Mutating a helical minibinder against PilZ

The starting design was a three-helix minibinder of 63 residues, modeled against the pilus assembly protein PilZ from Desulfuromonadia (possibly one domain of it). It lay mainly along the target's C-terminal helices. All structures and binding changes described here were computed, and none was measured in the lab.

Target sequence: MEIMEQRRFRRVSFVTESFIAAGNQRLKATLEDLSLRGALLTLAEEPPFAPGDSCSVSIALANSNIVLEFEAEVAHLRGMQVGVKIVRIDLDSMTHLRSIIEFNSAEPDEVRKELSFL

Starting binder: GILRRLRDNLRELIENGQDGLARFQLNQFLQNLERKGFSEEEIRKARDYFEKVIEEAEEERAQ

Backbone model:
Amino acid sequence: MEIMEQRRFRRVSFVTESFIAAGNQRLKATLEDLSLRGALLTLAEEPPFAPGDSCSVSIALANSNIVLEFEAEVAHLRGMQVGVKIVRIDLDSMTHLRSIIEFNSAEPDEVRKELSFL
Amino acid sequence: GILRRLRDNLRELIENGQDGLARFQLNQFLQNLERKGFSEEEIRKARDYFEKVIEEAEEERAQ
């Protein structure tokens, strides 16, 4: 019973949080979309940003381990959503980003075919 | 194929002590399947397979 409870806690550690920061503000956000060119984020409140603003984006685990980070520019705003364009990203983050894109860019029918062999 | 490459990537991440990143990549993969309209059964099958891959890699690392 306790062992199963510990494994459930390990699944909670998979929860990632996204943050967008500009100036001295750091706001929690939900990552809606991610590409090699940018990201779409949703905030809990209307974003205090304007197109052209510089910002940084980070994706972190609940224990504050950052899994992706990059510098960006606000490209567009719509309600609570902010779209950003990646301006600078380090090699480790780019490597992880490329892997995420690779594993999520396969054709659905090819993925279904491979799943049928599992 | 793509599932084999993902499996190998997840194992490598665990071997290098990057457990959080491995689980993040798996979660993103599963969310993408959902967005692309895969059935709950298909997603569960993938989740079960890759969670077992991660667990086995963690056990091998501990030895």

The binder's first helix covered target E102, F103 and E114. Its second ran from target H96 and F14 toward N104, and the following loop and third helix met the stretch from target P108 to L118. Each mutant was made from the best design so far, the incumbent. Mutated positions always belong to the binder.

The first mutant combined R to K at position 4, F to W at 24, N to Y at 32 and F to M at 38. R4 had grazed target E114, F24 lay against target T16, I59, V67 and I100, N32 hydrogen-bonded to the target N104 backbone, and F38 covered target P108, V111, R112 and L115. When these were modeled, the complex was essentially unaffected. W24 met target F14, L61, A62 and I100, Y32 bonded to the target A106 backbone, and M38 covered less surface, so gains and losses may have canceled.

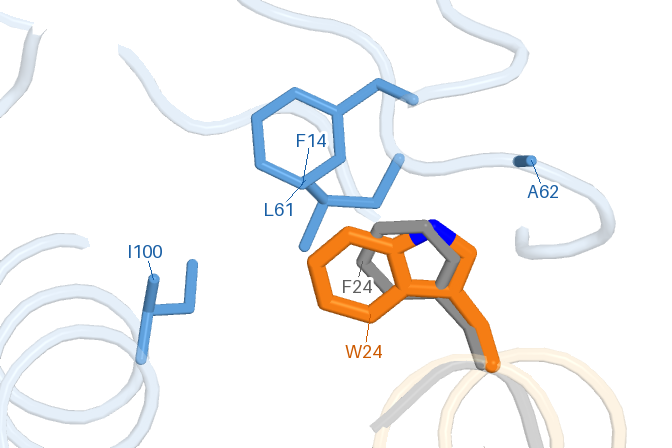
F to W at position 24 beside target F14, L61, A62 and I100, with the old side chain gray, the new orange and target residues blue. Each close-up shows one of several predicted models, with close polar atoms joined by dashes; the text follows the consensus of the predictions, so the two can differ.

Next came L to F at position 21, where leucine rested on target H96. For this variant, the interface was predicted to bind far better, and it became the incumbent. F21 reached target L61, I66 and I100 as well as H96, while binder Q25 gained a hydrogen bond to target S99. The larger ring probably bridged a hydrophobic gap between the target's loop and helix.

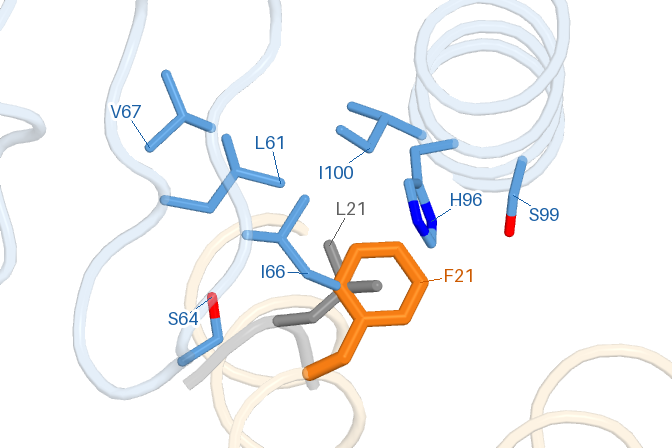
L to F at position 21 among target L61, I66, H96 and I100.

Q to L at position 25 replaced the glutamine that bonded to target S99 and touched I100. Carrying it, the modeled complex appeared less stable than the incumbent. Leucine contacted target S99, I100 and F103, but its side chain cannot hydrogen-bond, suggesting that the polar link mattered more than extra packing.

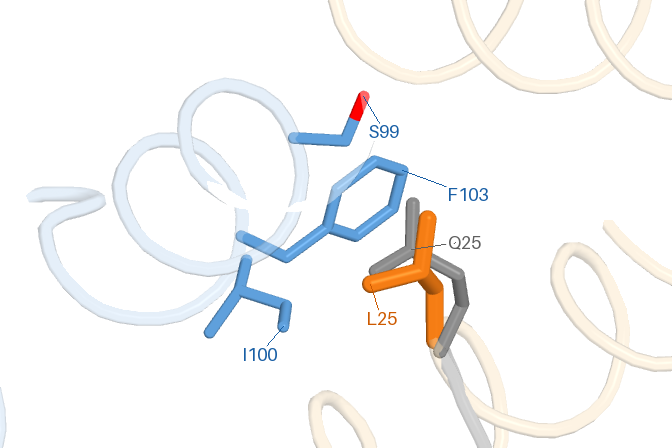
Q to L at position 25 beside target S99, I100 and F103.

Another mutant joined F to L at position 21, K to F at 36, F to L at 38 and E to G at 42. Both phenylalanines occupied the patches already described, K36 bonded to the backbone of target N104 and A106, and E42 formed a salt bridge with target R112. With these introduced, predicted affinity fell sharply. L21 lost target L61 and I100, L38 kept only target R112, and the lysine's bonds and the salt bridge vanished. Several losses probably added up.

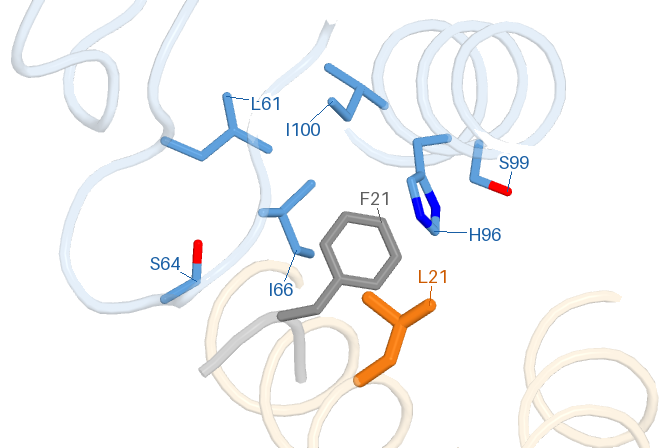
F to L at position 21 near target L61, I66, H96 and I100.

F to L at position 21 was also combined with N to L at 32, E to R at 34 and E to F at 42. This altered the ring beside target L61 and the partners of target N104 and R112; E34 had no steady partner. The computed effect on binding was strongly negative. No reliable pose emerged, so contacts could not explain it.

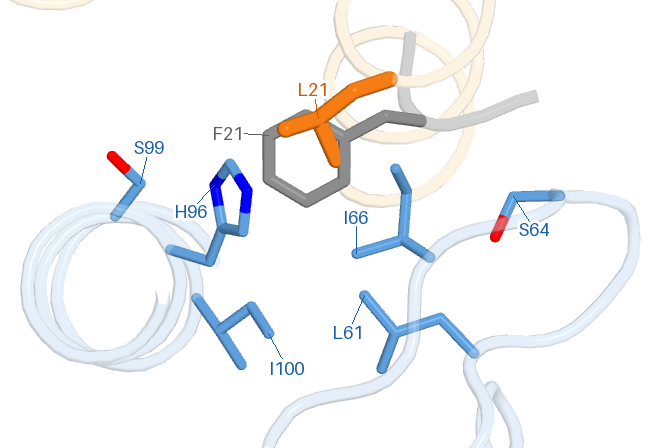
F to L at position 21 with target L61, S64, I66 and H96.

Then came F to I at position 21, F to V at 24, Q to M at 25 and E to W at 34. In the incumbent, F24 lay on target F14, L61 and A62, and shared target I100 with binder F21 and Q25. When this set was modeled, the complex was greatly destabilized. I21 missed target I100, V24 hardly reached the target, M25 lacked the bond to target S99, and W34 found no partner. The smaller side chains likely left the hydrophobic patch underfilled.

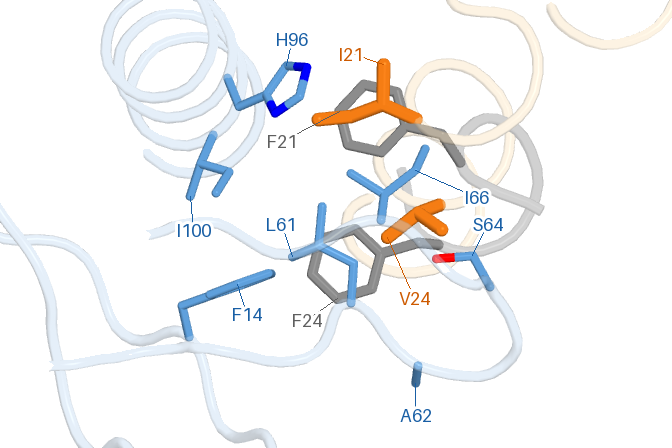
F to I at position 21 and F to V at 24 near target F14, L61, I66 and I100.

Q to F at position 28 changed a residue that only brushed target F14 and N104. This variant was predicted to bind about the same. F28 settled on target I100 and N104, but the pose shifted and binder F21 lost target L61 and I66, apparently trading one patch for another.

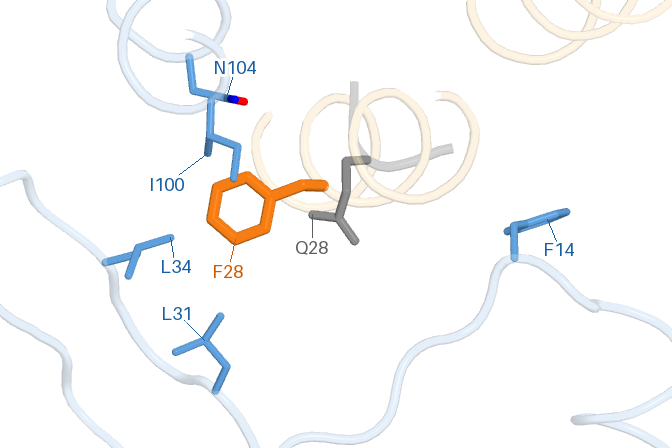
Q to F at position 28 near target F14, I100 and N104.

Q to F at position 28 returned with L to A at 3, L to V at 6 and F to W at 24. L3 had lain against target E114, L115 and L118, L6 against target F103, and F24 against the patch around target L61. The modeled complex appeared much less stable than the incumbent. A3 kept only its backbone bond, while V6 and both rings still made contact. Lost packing at position 3 was a plausible contributor, though never isolated.

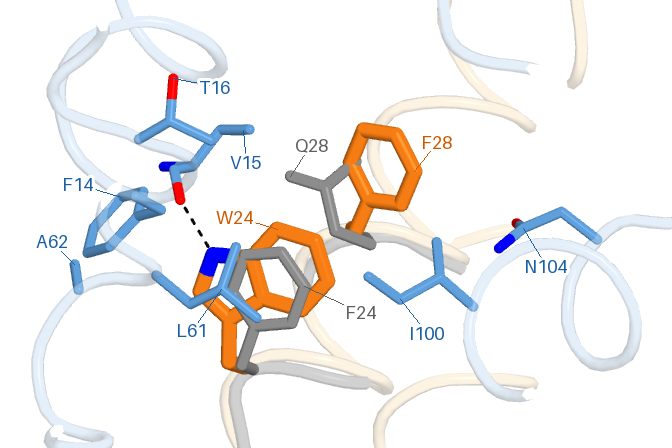
F to W at position 24 and Q to F at 28 near target T16, L61, I100 and N104.

F to E at position 38 replaced the ring on target P108, V111, R112 and L115. With it introduced, predicted affinity fell. Glutamate formed a salt bridge with target R112 but lost V111 and L115, so charge pairing seemingly could not replace nonpolar coverage.

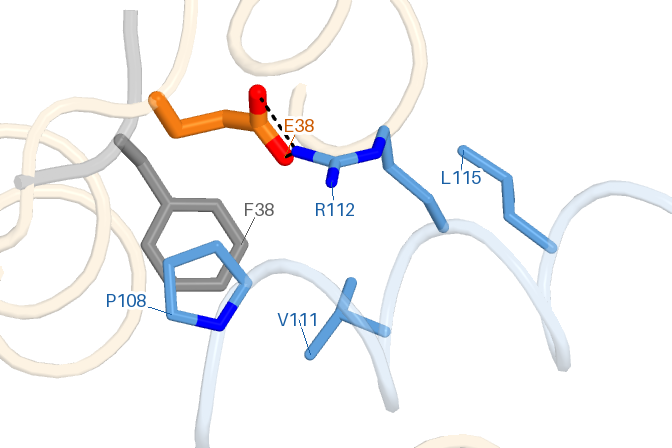
F to E at position 38 beside target P108, V111, R112 and L115.

The next set was Q to F at position 25, Q to N at 31, N to Y at 32 and K to Y at 36. Q31 had touched target V12, and the others hydrogen-bonded to target S99, N104 or A106. The predicted effect was strongly negative. All the new rings made contact and Y32 bonded to the target A106 backbone, but N31 lost touch and the original bonds disappeared. Bulky rings may have suited this polar stretch poorly.

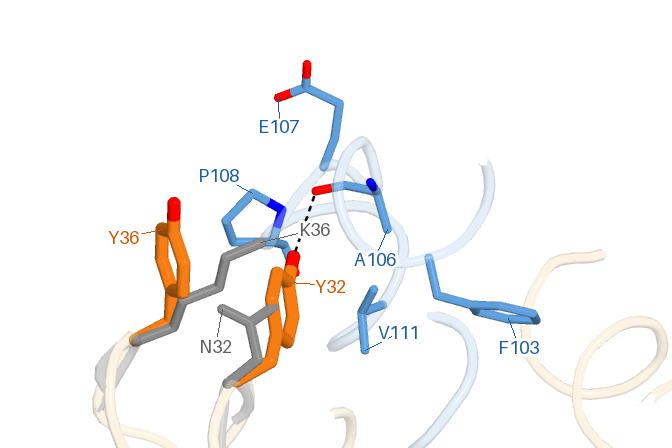
N to Y at position 32 and K to Y at 36 near target A106, P108 and V111.

Q to L at position 25 was then joined by N to L at 27, E to Q at 42 and Y to L at 49. Their partners had included target S99, F14, R112 and L118, respectively. When these were modeled, the complex was destabilized. L25 again packed without a hydrogen bond, and the other three largely let go. The mutation at 25 had been unfavorable alone and probably contributed.

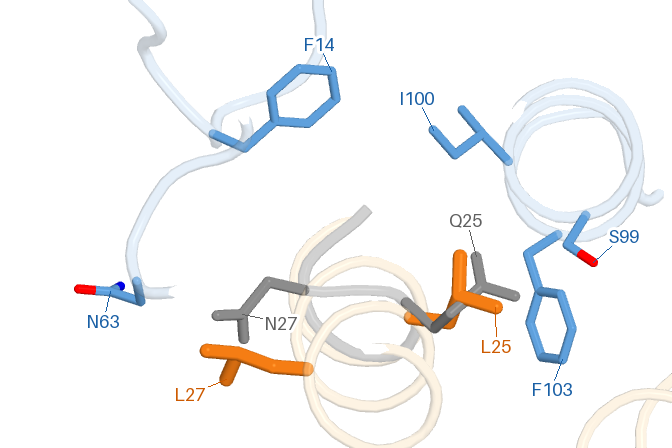
Q to L at position 25 and N to L at 27 near target F14, S99, I100 and F103.

Another mutant carried I to F at position 2, F to W at 24, Q to N at 25 and K to F at 36. I2 had rested on target F103 and A106, while the others met target L61, S99 and N104, among other residues. This interface was predicted to bind worse. F2 traded target F103 for V111, and W24 and F36 found nonpolar partners, but N25 lacked the bond to target S99, perhaps because asparagine was too short.

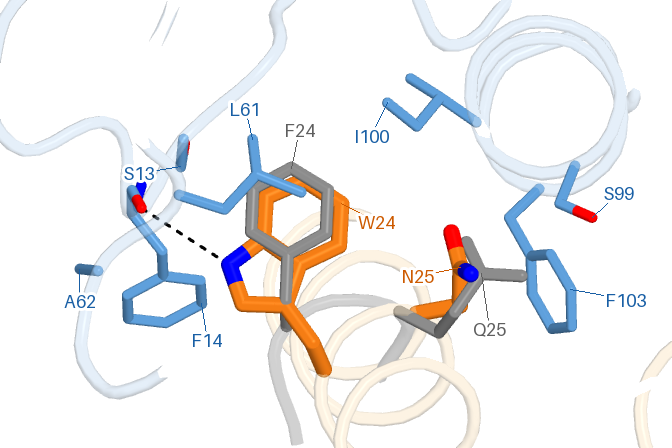
F to W at position 24 and Q to N at 25 near target F14, L61, S99 and F103.

F to H at position 29 altered a ring in only light contact with target F103, N104 and V111. Carrying it, the modeled complex appeared less stable. Histidine did lie against target F103, so its contacts offered little explanation; a more polar ring may have disturbed the binder's own packing.

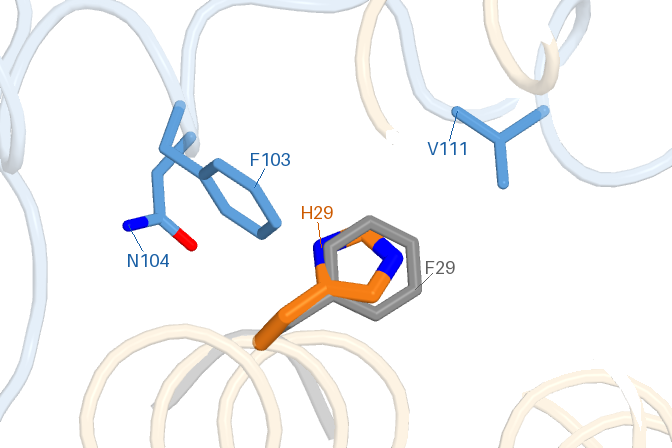
F to H at position 29 beside target F103, N104 and V111.

Next were L to I at position 3, F to Y at 21, N to L at 27 and F to L at 29, whose neighbors included target L115, I100, F14 and F103, respectively. With these introduced, computed affinity fell steeply. Y21 hydrogen-bonded to target H96 but lost I100, I3 lost target L115, and L27 lost target F14. Thinner packing was a likely cause, though tyrosine could not be singled out.

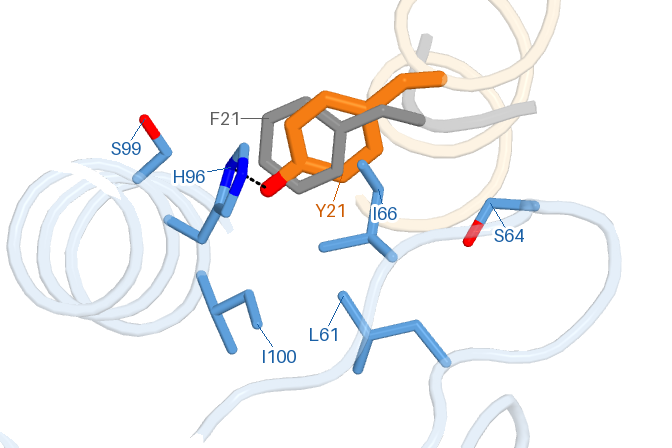
F to Y at position 21 among target L61, I66, H96 and I100.

R to F at position 5 came with L to F at 33, K to R at 36 and G to S at 37. R5 had paired with target E102 and K36 with the target backbone, while L33 and G37 skimmed target V111 and R112. The predicted effect was strongly negative. F33 gained packing against target V111 and L115, but the salt bridge and the backbone bonds from binder positions 32 and 36 were lost, which together may have outweighed it.

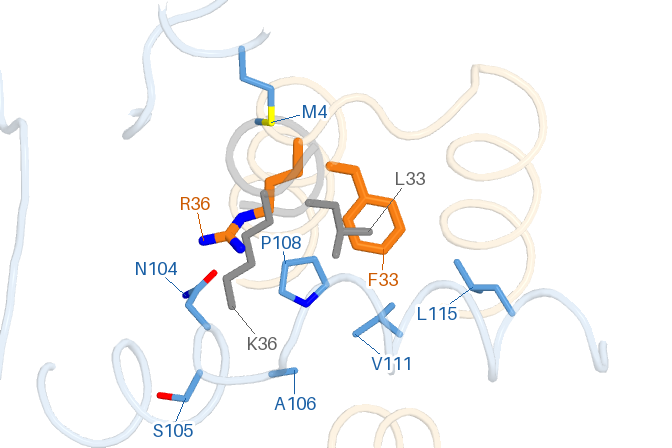
K to R at position 36 and L to F at 33 near target N104, P108, V111 and L115.

G to K at position 37 changed a loop residue that scarcely reached target R112. When it was modeled, the complex was essentially unaffected. Lysine remained just as peripheral, which probably explained the tolerance.

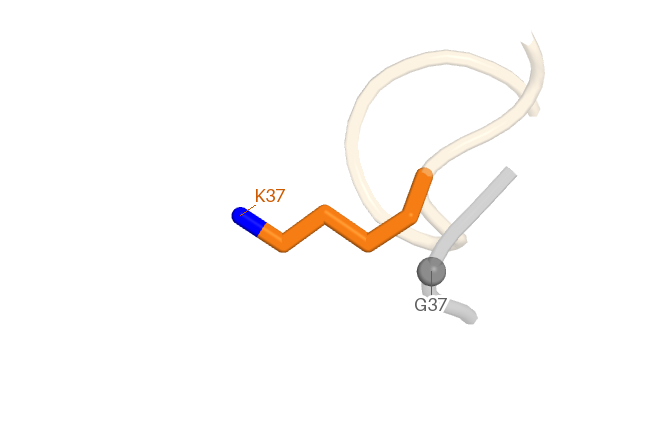
G to K at position 37, with no target residue close enough to draw.

N to Y at position 32, by itself, replaced the amide bonded to the target N104 backbone. This variant was predicted to bind worse. Y32 bonded to the target A106 backbone, while binder K36 lost its bonds to target N104 and A106. The ring may have crowded the local polar contacts without adequately replacing them.

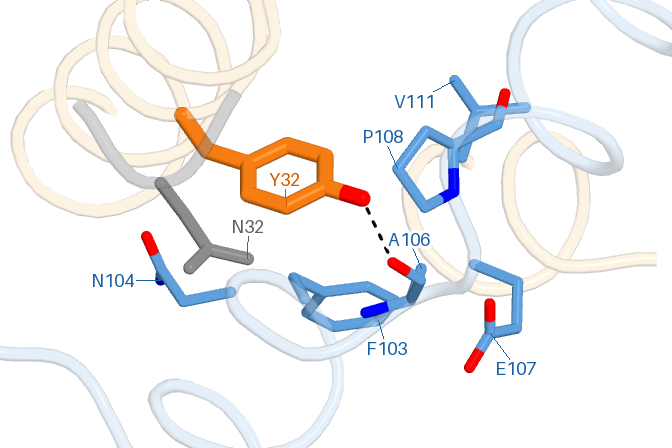
N to Y at position 32 near target N104, A106 and P108.

N to H at position 9 was combined with Q to E at 18, L to M at 33 and K to E at 36. N9 had touched target F103, Q18 and L33 grazed target H96 and V111, and K36 held the target backbone. Carrying these, the modeled complex appeared more stable, and the mutant became the incumbent. H9 stayed on target F103, M33 remained marginal, and E36 kept only target P108. E18 hydrogen-bonded to target H96, and binder Q28 to target N104. These bonds may have offset the backbone bonds lost at positions 32 and 36, but no single mutation could take the credit.

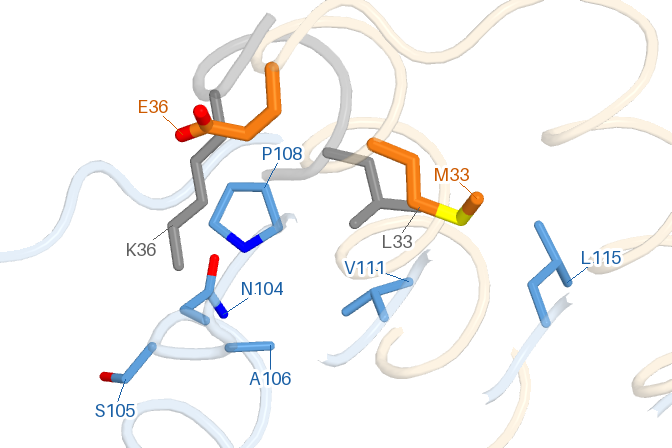
K to E at position 36 and L to M at 33 near target N104, P108, V111 and L115.

That mutant was the best overall, with a confidently modeled interface and far better predicted binding than the start. It carried L to F at position 21 plus the mutations at 9, 18, 33 and 36.

Final binder: GILRRLRDHLRELIENGEDGFARFQLNQFLQNMEREGFSEEEIRKARDYFEKVIEEAEEERAQ

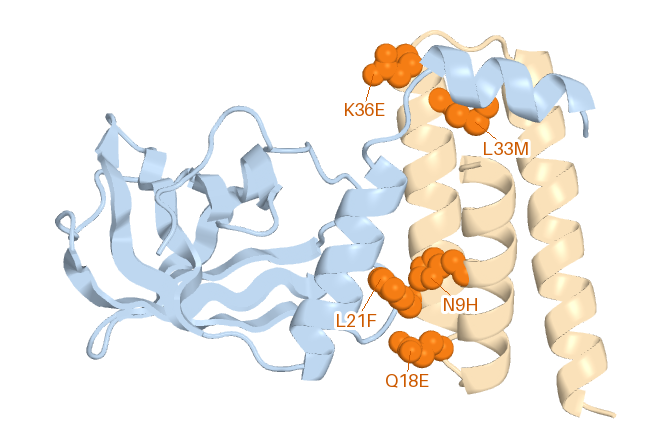
The final complex, with the target pale blue, the binder pale orange and side chains that differ from the start as orange spheres.

Above all, the predictions favored phenylalanine at binder position 21, spanning target L61, I66, H96 and I100. Single mutations also supported glutamine at 25 for target S99, phenylalanine at 29 and 38 near target V111, and asparagine over tyrosine at 32. Combined mutations gave weaker support to an aromatic ring at 24, leucine at 3, glutamate at 18, and the salt bridges from binder R5 and E42 to target E102 and R112. The predictions argued against shrinking the hydrophobic anchors, making them polar, or swapping the amides at 25 and 32 for greasier side chains simply to add contact.